# Editing a minibinder against a Sphingomonas Fe-S-cluster protein

The surface this binder covers is mostly helical, a patch of nonpolar and aromatic side chains bordered by charged ones. It belongs to an Fe-S-cluster containing protein from Sphingomonas, and the minibinder has 76 residues. Every structure and every change in binding here is computed, not measured.

Target sequence: MNVESQLCTSCGLCCTGALHDGAKLEPDEVEPAIAVGLPVLEGTAPTLFALPCPKLEGATCTIYGSRPRVCAAYACRLLEEVRGGRHLDSALPLVAEARRLAGELQAALAPGATFPDSRTERRAGSGSAEVLMRSFALDHYLDRHFRNRSEGPILSSESAS

Starting design: SKKRKKVLDLMAKLLKKMPDYEIDFEFFDDLAEFVFDLVDPNGEFTPEEKEEIKKEFREIMKKEGIKDKSEEERAQ

Each variant is compared with the baseline, the best design so far.

## D24P/D30M

Problem: Is D24P/D30M a predicted upgrade?

Solution: No, a large downgrade. Binder D24, in a loop, forms a salt bridge with target R144, while D30 on binder helix 2 rests against target F136 and H140. The variant cannot be placed reliably. Losing the charge pair may contribute, but the two edits are not separated.

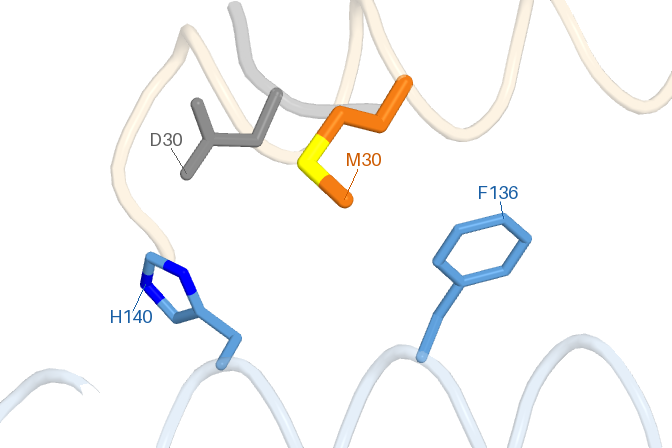
D30M beside target F136 and H140, with the old side chain gray, the new one orange and target residues blue. Each close-up shows one of several predicted models, with close polar atoms joined by dashes; some don't hold up in repeat predictions, and the text doesn't count them.

## D24P/L31P

Problem: In the model, does D24P/L31P favour binding or disfavour it?

Solution: It strongly disfavours it, leaving the pose uncertain. The edits remove an acid paired with target R144 and a leucine lying against target M133 and F136. Proline lacks the backbone NH that helices rely on, so L31P may also distort binder helix 2.

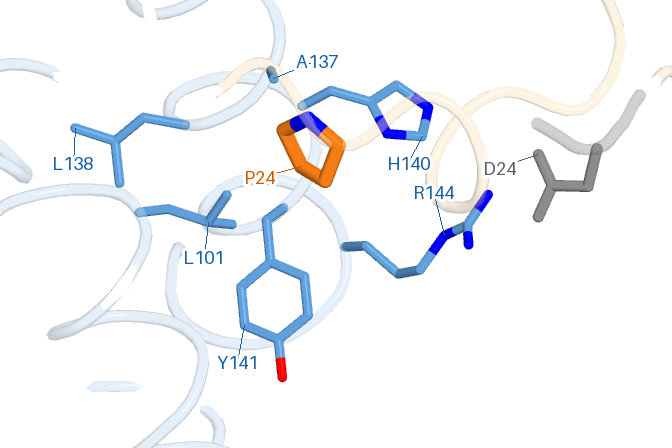
D24P, laid onto the baseline pose, near target H140, Y141 and R144.

## K13M/L14R

Problem: Would K13M/L14R be a gain or a loss for predicted binding to the target?

Solution: A heavy loss. On binder helix 1, K13 touches target A129, and L14 nestles among target A129, L132 and M133. No dependable complex emerges, plausibly because arginine brings a charge into that nonpolar cluster, though K13M may share the blame.

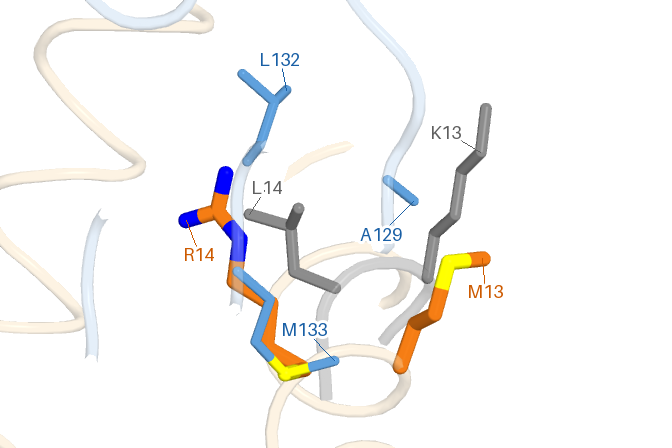
L14R and K13M with target A129, L132 and M133.

## K17Q/L31F/F45L

Problem: Is K17Q/L31F/F45L expected to be affinity-enhancing or affinity-reducing?

Solution: Expected to be enhancing. Q17 on binder helix 1 keeps the lysine's contacts with target A129, E130 and M133. Binder F31 likewise inherits target M133 and F136, and a ring may suit these sulfur-bearing and aromatic neighbours better than leucine does. Binder loop position 45 makes no lasting contact before or after. Elsewhere, binder Y21 gains a hydrogen bond to the backbone of target Y141. No edit can claim the credit alone, and all three enter the baseline.

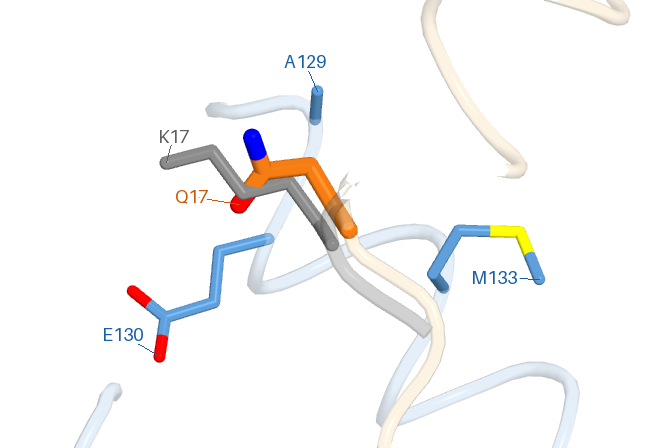
K17Q with target A129, E130 and M133.

## Y21F/F34Y

Problem: Is Y21F/F34Y an upgrade in the model?

Solution: No, more of a sidegrade. Binder loop residue Y21 touches target L101, A137 and Y141 and hydrogen-bonds to target H140 and the Y141 backbone. Phenylalanine, lacking the hydroxyl, holds none of these steadily. On binder helix 2, Y34 retains contact with target R122 and F136 and adds a hydrogen bond to the R122 backbone. The changes may cancel, or both may matter little. The baseline stays.

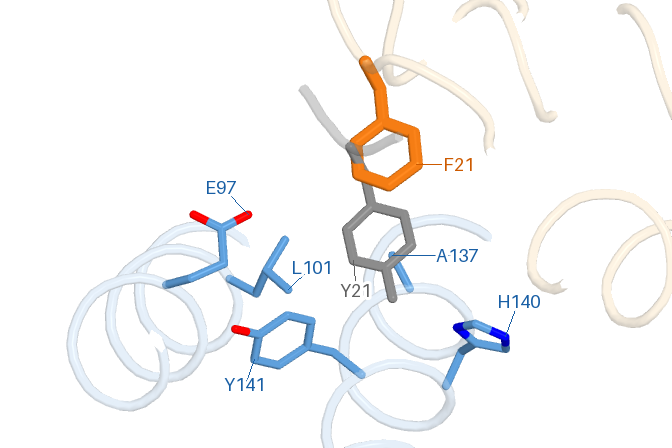
Y21F with target L101, A137, H140 and Y141.

## F27L/F31I

Problem: Is F27L/F31I predicted to favour binding or disfavour it?

Solution: To disfavour it, sharply. On binder helix 2, F27 meets target F136 and H140, and F31 meets target M133 and F136. The variant finds no convincing placement, suggesting that smaller aliphatic side chains cannot replace both broad rings.

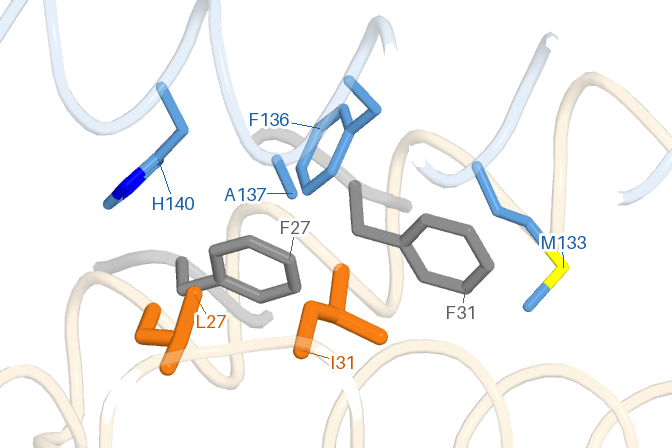
F27L and F31I with target M133, F136, A137 and H140.

## P19A/F31M

Problem: Would P19A/F31M be a gain or a loss for modelled binding?

Solution: A large loss, with no trustworthy pose. Binder P19 lies against target R134 and A137, and alanine may loosen its loop. F31M puts a flexible chain where a rigid ring meets target M133 and F136. Either edit could be responsible.

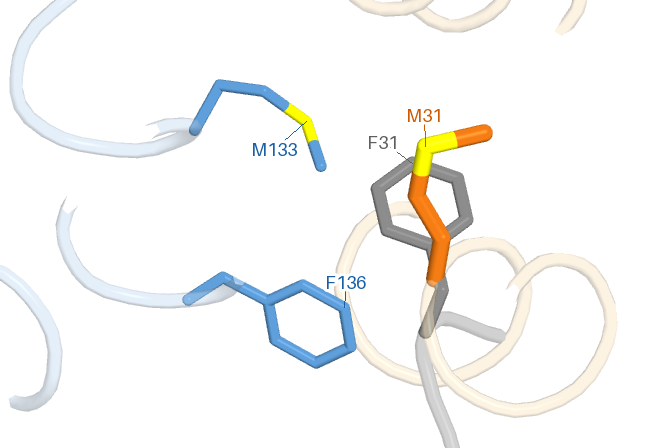
F31M with target M133 and F136.

## K13A/D20S/F31M

Problem: Is K13A/D20S/F31M expected to enhance affinity or reduce it?

Solution: Expected to reduce it greatly. Binder A13 gives up target A129 and only grazes M133. Loop edit D20S loses a backbone hydrogen bond to target R100, and binder M31 keeps target F136 but leaves M133. The binder shifts, gaining some contacts along helix 2, while its L14 loses target L132 and its Q17 loses target A129 and E130. F31M is again a suspect, though never tested alone.

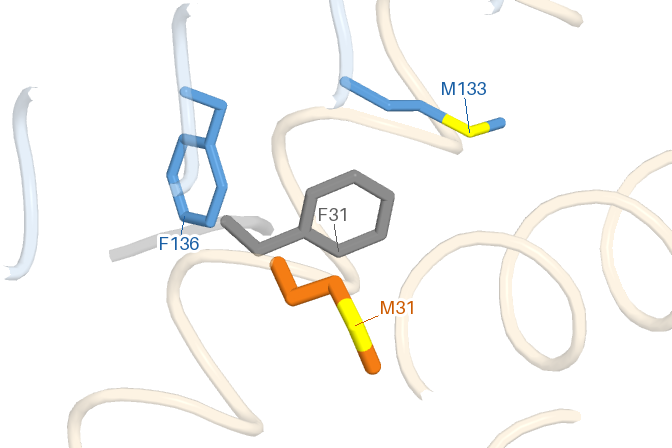
F31M beside target M133 and F136.

## L15Q/F34L/L38F

Problem: Is L15Q/F34L/L38F a computed upgrade?

Solution: No, a steep downgrade. On binder helix 1, L15 brushes target M133. On helix 2, binder F34 covers target R122 and F136, and binder L38 meets target G125. The variant's placement is unresolved, so added polarity at 15, lost ring surface at 34 and crowding at 38 all remain possible causes.

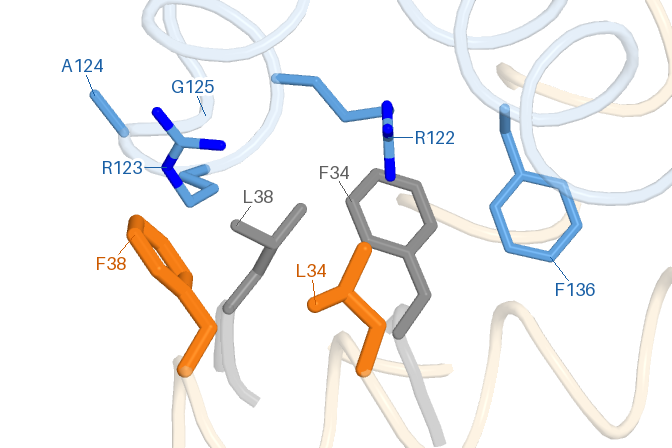
L38F and F34L, laid onto the baseline pose, near target R122, G125 and F136.

## D29E/E59K

Problem: Does D29E/E59K favour predicted binding or disfavour it?

Solution: It favours it. D29E lengthens an acid on binder helix 2 and E59K reverses a charge on helix 3, yet neither position steadily touches the target before or after, so their contacts do not explain the result. Elsewhere, binder M18 gains target R134 and A137 as binder P19 releases them, binder D30 gains target F136, and binder D20 loses its backbone hydrogen bond to target R100. The effect may be indirect. Both edits join the baseline.

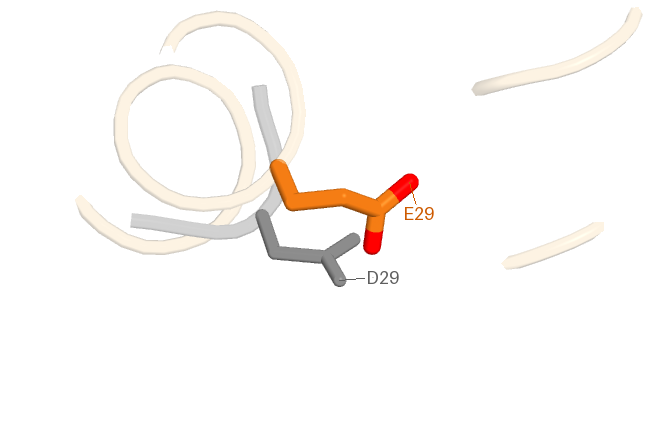
D29E, with no target residue near enough to draw.

## Y21G/D30N/F34L

Problem: Would Y21G/D30N/F34L be a gain or a loss for computed binding?

Solution: A major loss. Binder G21 has no side chain to reach target L101. Binder N30 keeps target F136 but loses the aspartate's packing and hydrogen bond with target H140, while binder L34 still meets target R122 and F136. Although binder L38 gains target G125, binder L15 leaves target M133 and binder M18 leaves target R134 and A137. The cost seems spread across the interface.

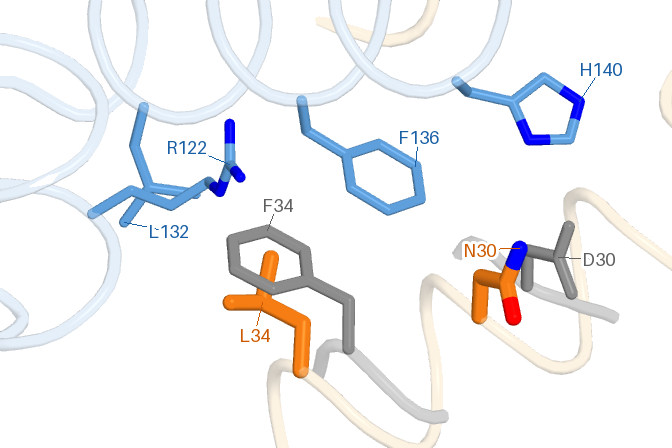
F34L and D30N with target R122, L132, F136 and H140.

## L14V/L38F

Problem: Is L14V/L38F expected to be affinity-enhancing or affinity-reducing?

Solution: Expected to be strongly reducing, and no clear binding mode emerges. Valine is shorter than leucine and less comfortable in a helix, so it may fail to span target A129, L132 and M133. Binder L38 only skims target R122, R123 and G125, where a bulkier ring might not fit.

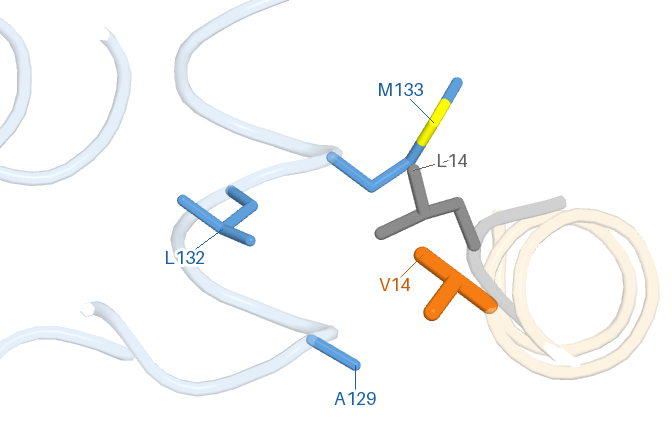
L14V, laid onto the baseline pose, with target A129, L132 and M133.

## M18E/F27H

Problem: Is M18E/F27H predicted to be an upgrade?

Solution: No, a severe downgrade. Binder loop residue M18 lies across target M133, R134 and A137, and binder F27 contacts target M133, F136, A137 and H140. The variant has no reliable pose. Both replacements are more polar and probably costlier to bury, even with an arginine nearby for the glutamate.

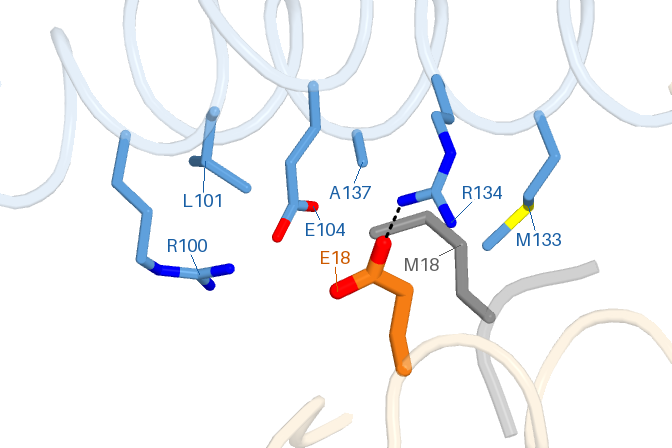
M18E with target R100, M133, R134 and A137.

## Q17E/F34L/K69P

Problem: In the prediction, does Q17E/F34L/K69P favour binding or disfavour it?

Solution: It disfavours it, plainly but not drastically. Binder E17 still touches target A129, E130 and M133, but loses a backbone hydrogen bond to target R134 and brings its negative charge near E130, suggesting repulsion. Binder L34 retains target R122 and F136, and position 69 on binder helix 4 makes no steady contact either way. Binder L15 and M18 lose target M133, and M18 also target R134, while binder P19, D20 and Y21 recover some earlier contacts.

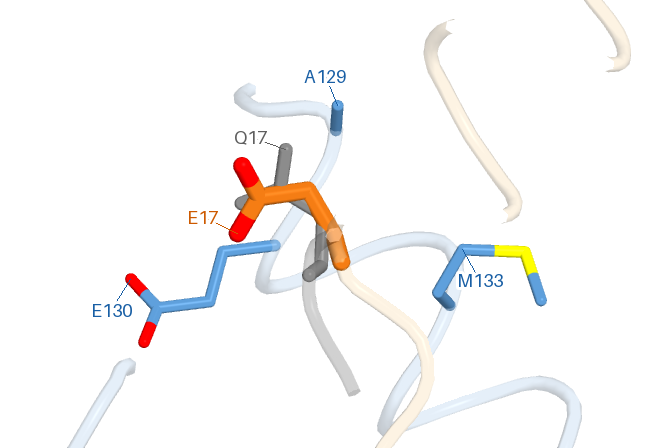
Q17E with target A129, E130 and M133.

## L14I/F27M/D30T

Problem: Would L14I/F27M/D30T be a predicted gain or loss for binding?

Solution: A large loss, with the pose in doubt. Isoleucine changes the branching against target A129, L132 and M133. Methionine removes a ring beside target F136 and H140, and threonine replaces an acid hydrogen-bonded to that histidine. The first two edits stay nonpolar, so shape may matter, unless D30T accounts for the damage.

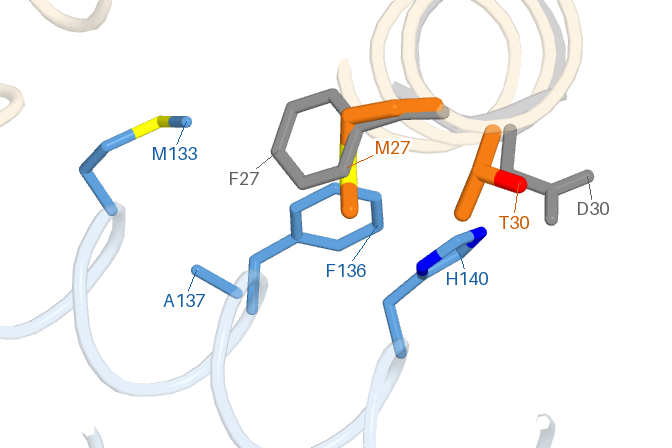
F27M and D30T, laid onto the baseline pose, with target M133, F136, A137 and H140.

## Y21F/F27L/F31V

Problem: Should we expect Y21F/F27L/F31V to enhance or reduce affinity?

Solution: Expect a steep reduction. Binder Y21 now contacts only target L101, whereas binder F27 and F31 both press against target M133 and F136. The variant cannot be positioned with confidence. Shrinking those two side chains is the likelier cause, since Y21F is tolerated alongside F34Y on an earlier baseline.

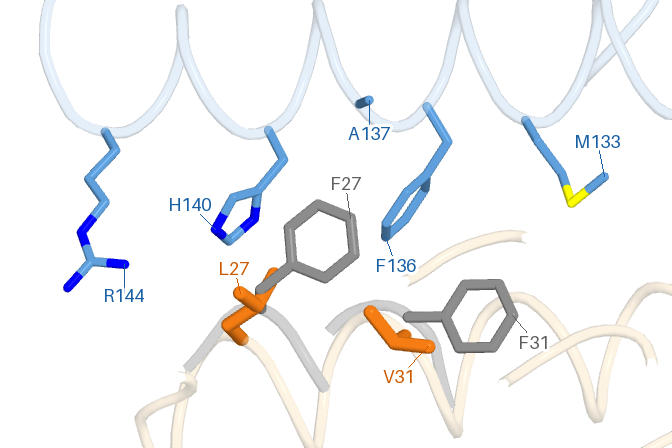
F27L and F31V with target M133, F136, A137 and H140.

## E26D/F34D

Problem: Is E26D/F34D a modelled upgrade?

Solution: No, a big downgrade, without a settled pose. E26 on binder helix 2 lies along target R144 and forms a salt bridge that the shorter aspartate may struggle to keep. Binder D34 could in principle pair with target R122, but it also replaces a ring with a charge beside target F136, probably a poor trade.

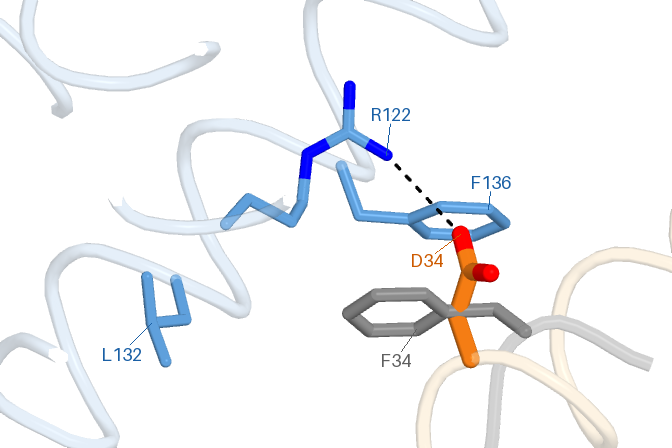
F34D with target R122, L132 and F136.

## K17Q/D29E/L31F/F45L/E59K

The best design overall combines K17Q/L31F/F45L with D29E/E59K. It is predicted to bind far better than the start, and its interface is modelled with confidence.

Final design: SKKRKKVLDLMAKLLKQMPDYEIDFEFFEDFAEFVFDLVDPNGELTPEEKEEIKKEFRKIMKKEGIKDKSEEERAQ

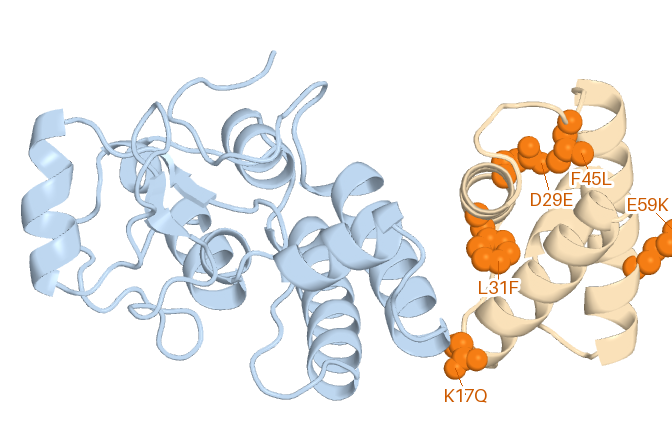
The whole final complex, with the target pale blue, the binder pale orange and side chains that differ from the start as orange spheres.

## What this target wants from a binder

The predictions favour aromatic cover over target M133 and F136. Binder F27 and F31 touch both, and binder F34 extends the row toward target R122, where tyrosine also appears acceptable. Nonpolar binder L14, L15 and M18 add to the packing around target M133, with L14 also reaching target A129 and L132.

At the edges, they favour acidic binder D24 and E26 facing target R144, binder D30 hydrogen-bonded to target H140, binder Y21 against target L101, and neutral glutamine at binder position 17 beside target E130.

They weigh against smaller or polar replacements for the central rings, charge in the nonpolar patch, an acid near target E130, proline at binder 24 or 31, and phenylalanine at binder 38. Because every variant combines edits, each of these preferences remains an inference.